# Mutating a minibinder against PAI 1

The starting design was a 63-residue minibinder that laid its first strand alongside a strand of the target, protease synthase and sporulation negative regulatory protein PAI 1 from Planctomycetia. All structures and binding effects here were computed, not measured, and may be mistaken.

Target sequence: MVQAHTTRAKGNTGVEKIMVAIRIADAGDAGALAELGRRTFHDTFAAYNRPEDMDAYMNEAFSAERISAEIREPGAVYLVAEASLKVIGFARIAPAAPPACITGPAPVRLAKLYVSTDTIGSGVGAALMRAGIEWAKGAGHETLWLGVWEHNHRAKAFYTRWGFVPVGAETFRLGSDDQSDVLMQLVLSEGGG

Starting binder: MTLEELRRKAEEFAREILERYPGKIKLVQLIIFPGKDDDDLVVNIFIEFNDGKLRARLKLKRR

Predicted complex (target, then binder):
């Protein structure tokens, strides 16, 4: 399951919230990323899943220990979005064996894209995507791919605006339930943004 | 120049842009990637205006 999730419209006009810095995570970020990941995943999916399935997934995927290990993974990256010295979003890009329907050259997976609900609609998701594309190109990748829950219509619309196209489907397991993801890919081009 | 110094310079530039165009900027985005280990750093600055389509992309390098 792609942990990329939706944006919601939110009015916020402070000067500090107009400026977003995107940087690579370090070990000190693991706790903040775990907390943000659990909170945003819960806010997005809790209404559609059993509580015990949610807890099992969140405890596994968004522990500080798991994220700390992922921060150290070679060939992968956590990108952190900051405003006013607060972490307000993050993305993870990592190598993964692509399903056969991912046909673009030199693929890499956009594994996570999470934005604090307080900043949805402020452009932070777009900022993380732009930075992810820049990172992937600099690392020699030519295709980003992802899976997104079939009913996450906002996230699918967001990825479509960035030029991702649907290419297949895959089953994703959340606790004891199977979910269906749409698989999407974006072939990266120079100067795109 | 250090990562922190380059980031500070990029933030200062962004702040100057925000002051120069009050109320007209939707988002200023700094993308900060360290180079190999610790010697190179690139900061890309993207500026999106509310009603205009002007985007500025600046690349700052260590050195």
């Amino acid at each position: 399951m792609v942990q990329a999730h939706t944006t919601r419209a939110k009015g916020n006009t402070g000067v500090e919230k107009i400026m977003v810095a995107i940087r690579i995570a370090d070990a000190g970020d693991a706790g903040a990323l775990a907390e943000l990941g659990r909170r945003t995943f819960h806010d997005t999916f809790a209404a559609y899943n059993r509580p015990e399935d949610m807890d099992a997934y969140m405890n596994e995927a968004f522990s500080a220990e798991r994220i700390s290990a992922e921060i150290r993974e070679p060939g992968a990256v956590y990108l952190v979005a900051e405003a006013s010295l607060k972490v307000i979003g993050f993305a993870r890009i990592a190598p993964a064996a692509p399903p056969a329907c991912i046909t673009g050259p030199a693929p890499v997976r956009l594994a996570k894209l999470y934005v604090s609900t307080d900043t949805i609609g402020s452009g932070v998701g777009a900022a993380l995507m732009r930075a992810g594309i820049e990172w992937a190109k600099g690392a020699g990748h030519e295709t980003l791919w992802l899976g997104v829950w079939e009913h996450n219509h906002r996230a699918k619309a967001f990825y479509t605006r960035w030029g991702f196209v649907p290419v297949g489907a895959e089953t994703f397991r959340l606790g004891s339930d199977d979910q269906s993801d749409v698989l999407m890919q974006l072939v990266l081009s120079e100067g795109g943004g | 120049m250090t990562l922190e110094e380059l980031r500070r310079k990029a933030e200062e530039f962004a702040r100057e842009i925000l002051e120069r165009y009050p109320g007209k900027i939707k988002l200023v985005q700094l993308i900060i990637f360290p180079g190999k280990d610790d010697d190179d750093l690139v900061v890309n600055i993207f500026i999106e205006f509310n009603d205009g389509k002007l985007r500025a992309r600046l690349k700052l390098k260590r050195r």

Binder V28, L30 and I32 made backbone hydrogen bonds along target I18, V20 and I22, while binder I31 and F33 reached the target helix carrying R130 and A131. The binder's first helix covered target M19, and its R7 formed a salt bridge with target E82. Each candidate was compared with its parent sequence, the best design up to that point.

## R7→K + P34→V

Grafting R7→K + P34→V onto the parent sequence loosened its predicted grip. Binder R7 had paired with target E82, close to the like-charged R23, and binder P34 had rested against target I24. The candidate could not be placed reliably, so its new contacts were unknown and neither mutation could be singled out.

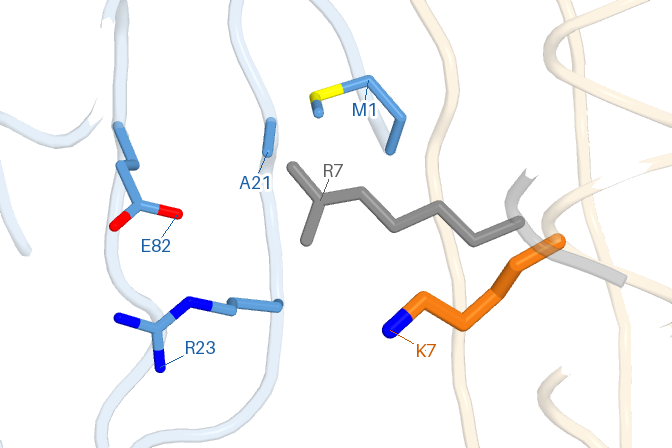
R7→K near target A21, R23 and E82, with the old side chain gray, the new one orange and target residues blue. Each close-up shows one of several predicted models, with close polar atoms joined by dashes; the description keeps to bonds found in a majority of the models.

## K26→I + P34→Y

On this prediction, K26→I + P34→Y would make binding weaker. Binder K26, on the first strand, had only grazed target I18, and again no dependable placement emerged. Both candidates so far had replaced the loop proline beside target I24, hinting that its fit or rigidity mattered, though neither changed it alone.

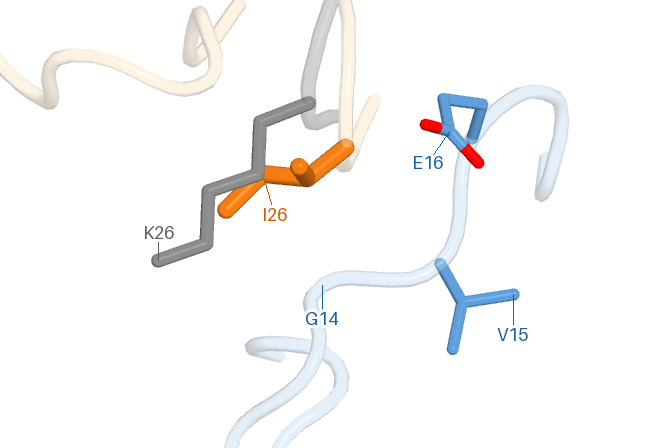
K26→I with target G14, V15 and E16.

## L27→H

In the L27→H candidate, the modelled interaction was roughly preserved. On the first strand, leucine had touched target I18, V20 and G123. Histidine kept G123 and hydrogen-bonded to the backbone of target S122, apparently making up for the lost hydrophobic contact. Leucine stayed.

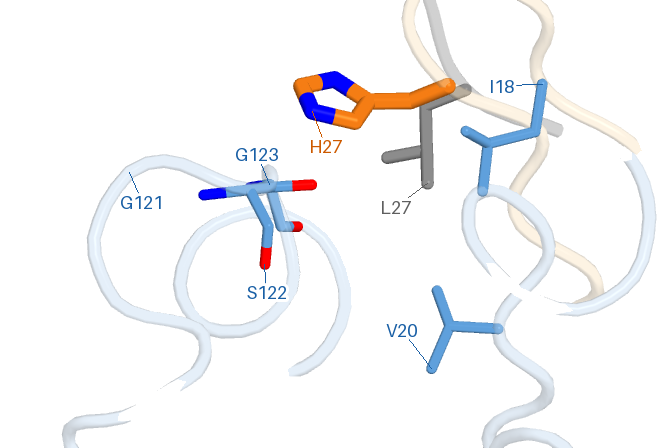
L27→H with target I18, V20, S122 and G123.

## I31→L

I31→L, further along that strand, left predicted binding about the same and was not kept. Either side chain lay against target I22 and A131, with leucine reaching E134 instead of R130. The site seemed to accept both shapes of an equally large hydrophobic group.

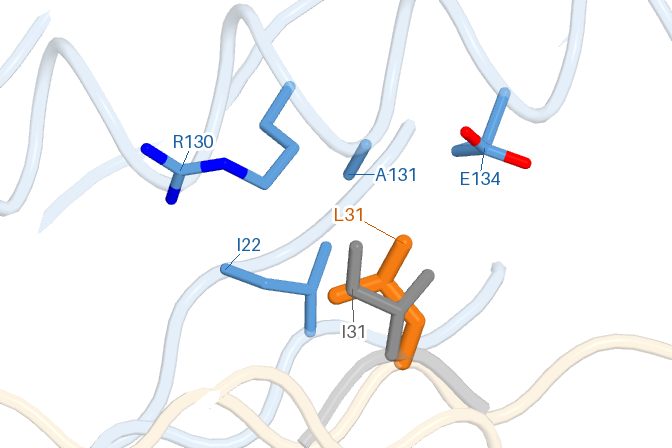
I31→L with target I22, R130, A131 and E134.

## L18→I

With the parent sequence as the baseline, L18→I raised predicted affinity and was carried forward. This helix position touched target V15 and I18 both before and after, but binder I25 gained contact with target I18. Branching nearer the backbone may have let this hydrophobic cluster settle more snugly.

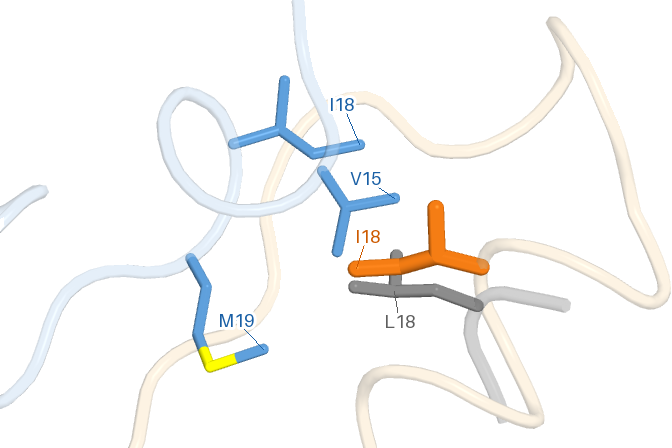
Binder L18→I with target V15, I18 and M19.

## Q29→A

The first strand then received Q29→A, and the computed outcome was an improvement. Glutamine had leaned on target V20 and A127 and hydrogen-bonded to R130, whereas alanine merely brushed V20 and A127. Those losses did not explain the gain; perhaps a long polar side chain cost more to accommodate than its hydrogen bond repaid. Alanine joined the parent sequence.

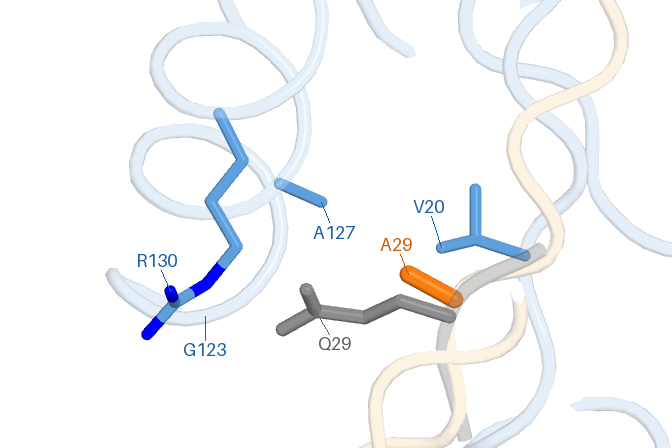
Q29→A with target V20, G123, A127 and R130.

## L3→Y + F33→L

Adding L3→Y + F33→L tightened the predicted grip, and both were kept. In the binder helix, L3 had made no lasting contact, while tyrosine just reached target R23. On the strand, L33 retained target I24, E134 and W135 but gave up the phenylalanine's contacts with L79 and A131. The smaller side chain may have fitted more easily, but the credit belonged to the pair.

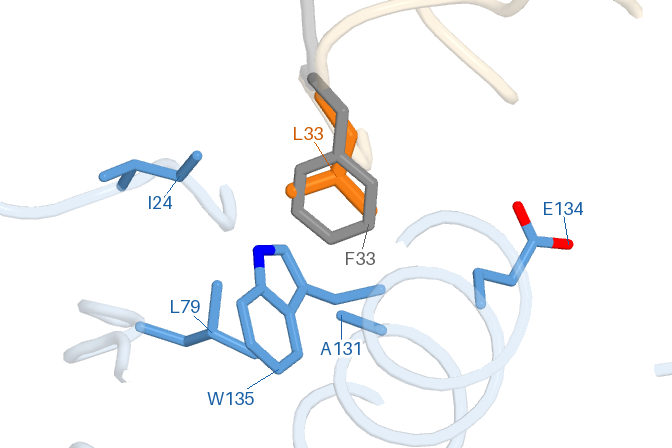
F33→L with target I24, L79, A131, E134 and W135.

## A14→L + I32→R

A14→L + I32→R was predicted to make binding far weaker. In the helix, leucine engaged target M19 less than alanine had, while binder R32 kept the backbone pairing with target I22. Binder L27 lost target I18, and binder L30 lost A21. Extra bulk in the helix or a charge in the strand could have disturbed the seating, and the pair was dropped.

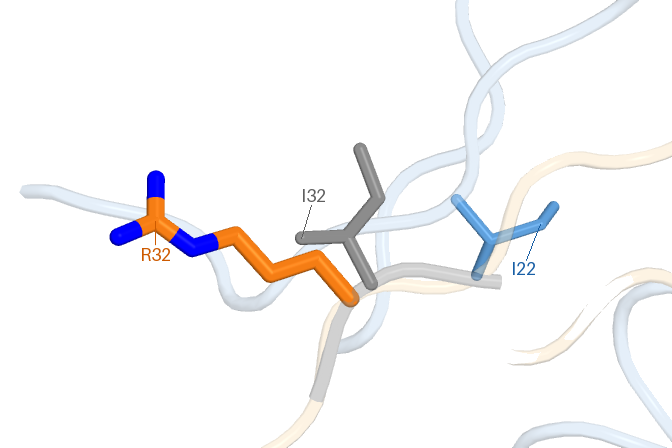
I32→R with target I22.

## F46→Y + E48→H

With F46→Y + E48→H on the second strand, the computed interaction was essentially preserved. The aromatic ring stayed against target R130, and tyrosine added a hydrogen bond to E134. Histidine skimmed target R130, where glutamate had made no persistent contact. These additions brought no evident benefit, and the parent sequence stood.

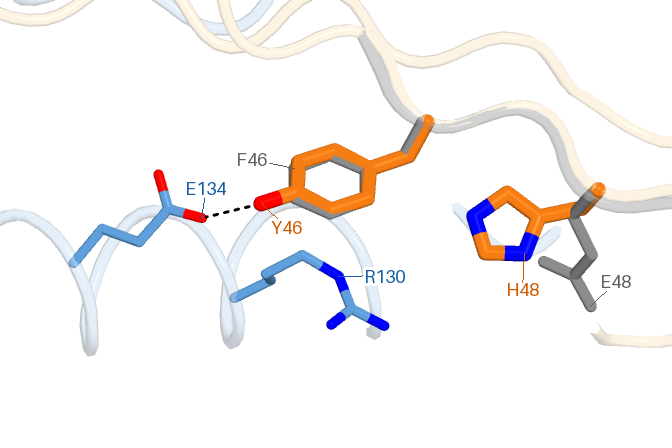
F46→Y + E48→H with target R130 and E134.

## I25→P + L27→H

Next came I25→P + L27→H, which hardly changed predicted binding. The loop proline met target I18 more fully than isoleucine had, and histidine again traded target I18 and V20 for the S122 backbone. The binder shifted: its Y3 engaged target R23 and E82 and its R7 met A21, while its A14 and I18 left target M19 and I18. Gains and losses apparently cancelled, and neither mutation was kept.

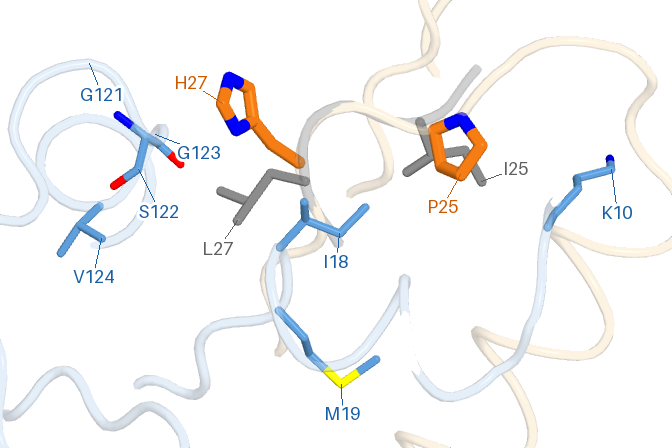
I25→P + L27→H with target I18, M19, S122 and G123.

## I31→L + L33→F

Relative to the parent sequence, I31→L + L33→F lowered predicted affinity. Binder L31 held target I22 and A131 but lost R130, and the restored phenylalanine exchanged target E134 and W135 for L79 and A131. Since I31→L alone had been tolerated, position 33 was the likelier cause, although that earlier comparison used a different parent.

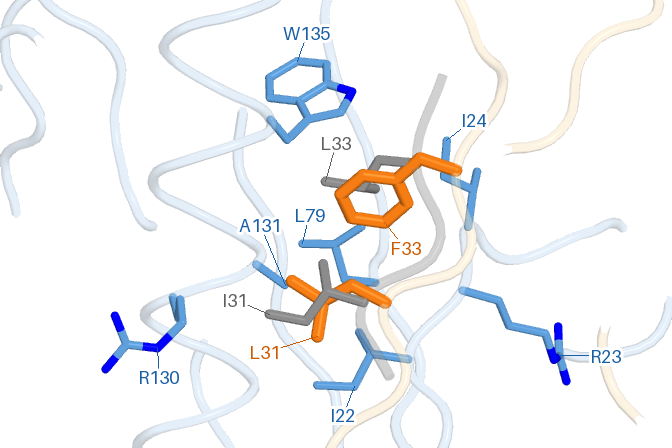
I31→L + L33→F with target I22, I24, L79, R130, A131 and W135.

## I31→T + I32→N

The strand was changed by I31→T + I32→N, and predicted binding declined steeply. Threonine kept target I22 but no longer reached R130 or A131, while asparagine maintained the backbone pairing with I22. Binder L30 and L33 also lost target A21 and E134, respectively. Backbone pairing seemed insufficient once these hydrophobic side chains became polar.

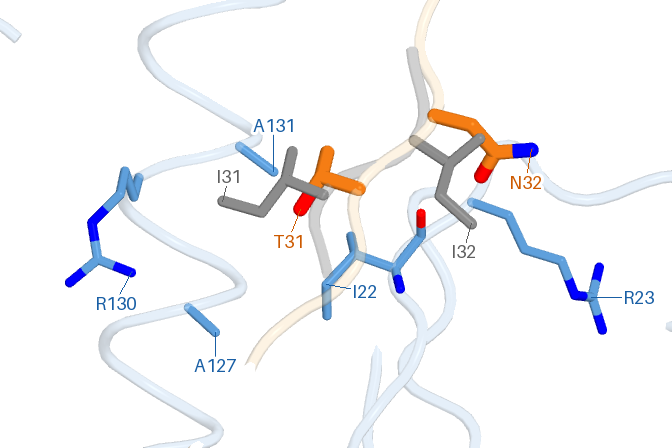
I31→T + I32→N with target I22, A127, R130 and A131.

## I18→E

Putting I18→E into the binder helix loosened the modelled grip. Glutamate lay against target K17 instead of target I18, and target M19 lost contact with binder A14 while gaining binder V28. A carboxylate was probably a poor replacement in this hydrophobic cluster, even with a lysine nearby.

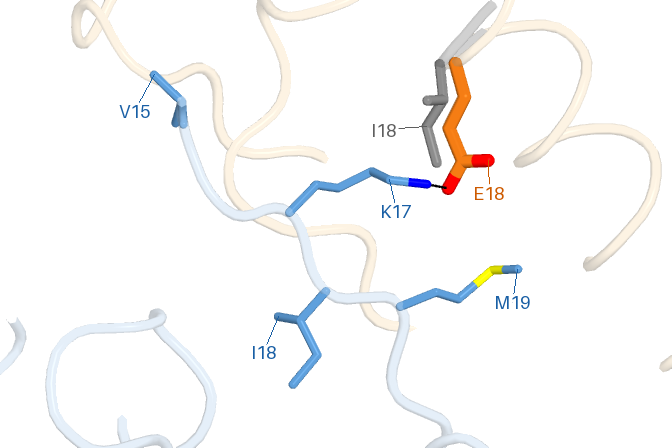
Binder I18→E with target V15, K17, I18 and M19.

## F46→Y

By this prediction, F46→Y alone would make binding little different. Tyrosine again retained the ring contact with target R130, and it both touched and hydrogen-bonded to target E134. Such a bond may simply have replaced bonds to water. Phenylalanine remained.

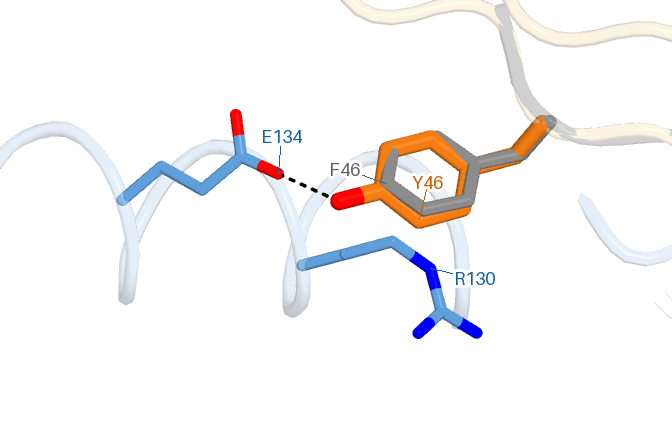
F46→Y with target R130 and E134.

## L27→D + V28→W

In the L27→D + V28→W candidate, the predicted interaction was greatly weakened. Aspartate abandoned the leucine's contacts with target I18 and V20, only grazing G123, A126 and R130. Tryptophan spread over target K17, I18 and M19 and bonded to the I18 backbone, but the valine's pairing with V20 was gone. The binder moved, and even a new salt bridge from its E48 to target R130 did not compensate. Charge and bulk together had probably disrupted this end of the strand.

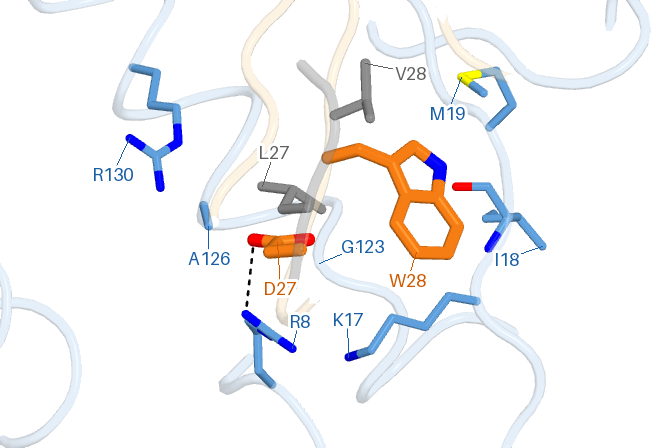
L27→D + V28→W with target K17, I18, M19, G123 and R130, the old binder overlaid on the new pose.

## K26→L + F46→Y

As for K26→L + F46→Y, it left computed binding much as it was. Leucine rested on target S122 just as lysine had, and tyrosine repeated its contacts with target R130 and E134. With F46→Y neutral alone, the lysine's charge appeared dispensable. The parent sequence was retained.

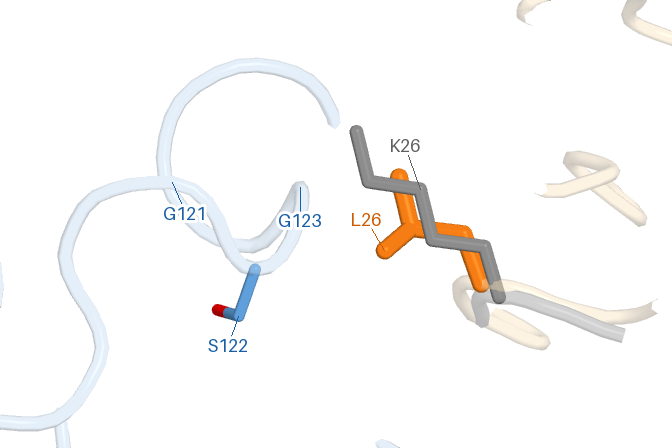
K26→L with target G121, S122 and G123.

## D39→K

Against the parent sequence, D39→K kept predicted affinity near baseline and was not adopted. Neither residue at this binder loop position had sustained contact with the target, which likely explained why reversing the charge mattered so little.

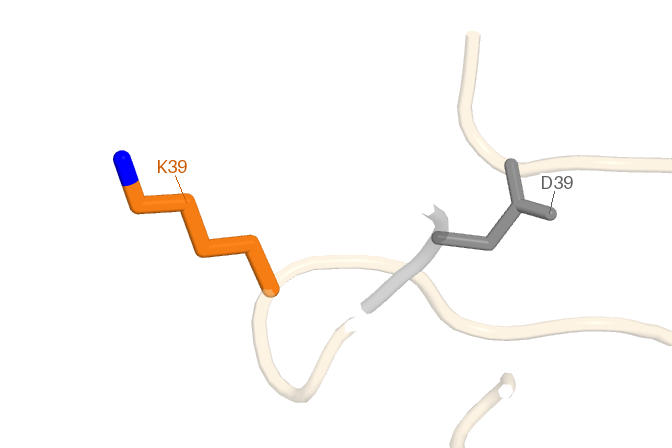
D39→K with the old binder overlaid on the new pose and no target residue near enough to draw.

## E19→A

The binder helix received E19→A, with no appreciable change in predicted binding. Neither glutamate nor alanine engaged the target consistently, so trimming the side chain presumably cost the interface nothing. Glutamate stayed.

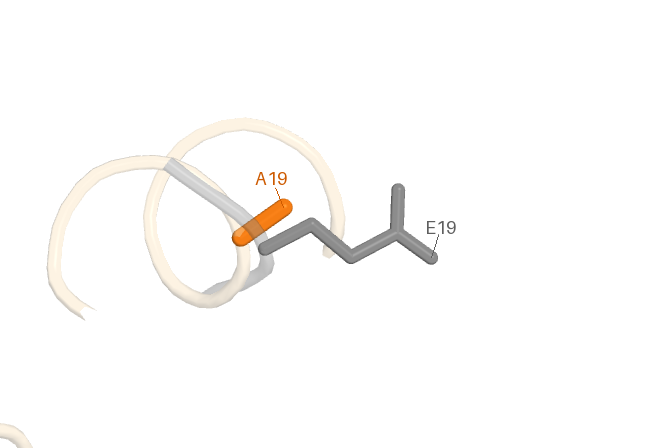
E19→A, with no target residue near enough to draw.

## L3→Y + L18→I + Q29→A + F33→L

The best design overall carried these four mutations. It was predicted to bind far better than the start, and its interface was modelled with confidence.

Final binder: MTYEELRRKAEEFAREIIERYPGKIKLVALIILPGKDDDDLVVNIFIEFNDGKLRARLKLKRR

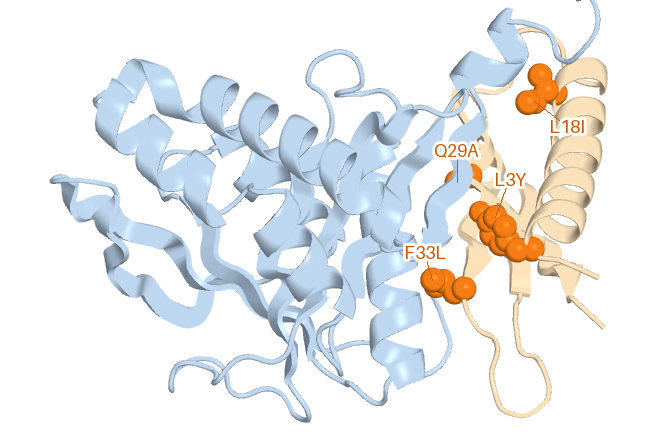
The final complex, with the target pale blue, the binder pale orange and side chains differing from the start as orange spheres.

For this target, the predictions favored a strand that paired through the backbone of binder positions 28, 30 and 32 with target I18, V20 and I22, supported by hydrophobic side chains. Isoleucine or leucine suited binder position 31, alanine outperformed glutamine at 29, and 27 accepted leucine or histidine. Leucine at 33, against target I24, E134 and W135, was favored together with tyrosine at 3. Around the strand, the predictions preferred isoleucine at binder position 18 against target I18, and either phenylalanine or tyrosine at 46 against target R130. The best design also kept binder R7 paired with target E82, binder E11 and A14 over target M19, and binder P34 beside target I24.

The predictions argued against glutamate at binder position 18 and, from paired mutations only, against replacing P34. The largest predicted losses came from pairs that put charged or polar residues at binder positions 27, 31 or 32, sometimes with added bulk at 14 or 28. Extra side-chain hydrogen bonds bought little, and what the models rewarded was a well-seated strand surrounded by hydrophobic groups of modest size.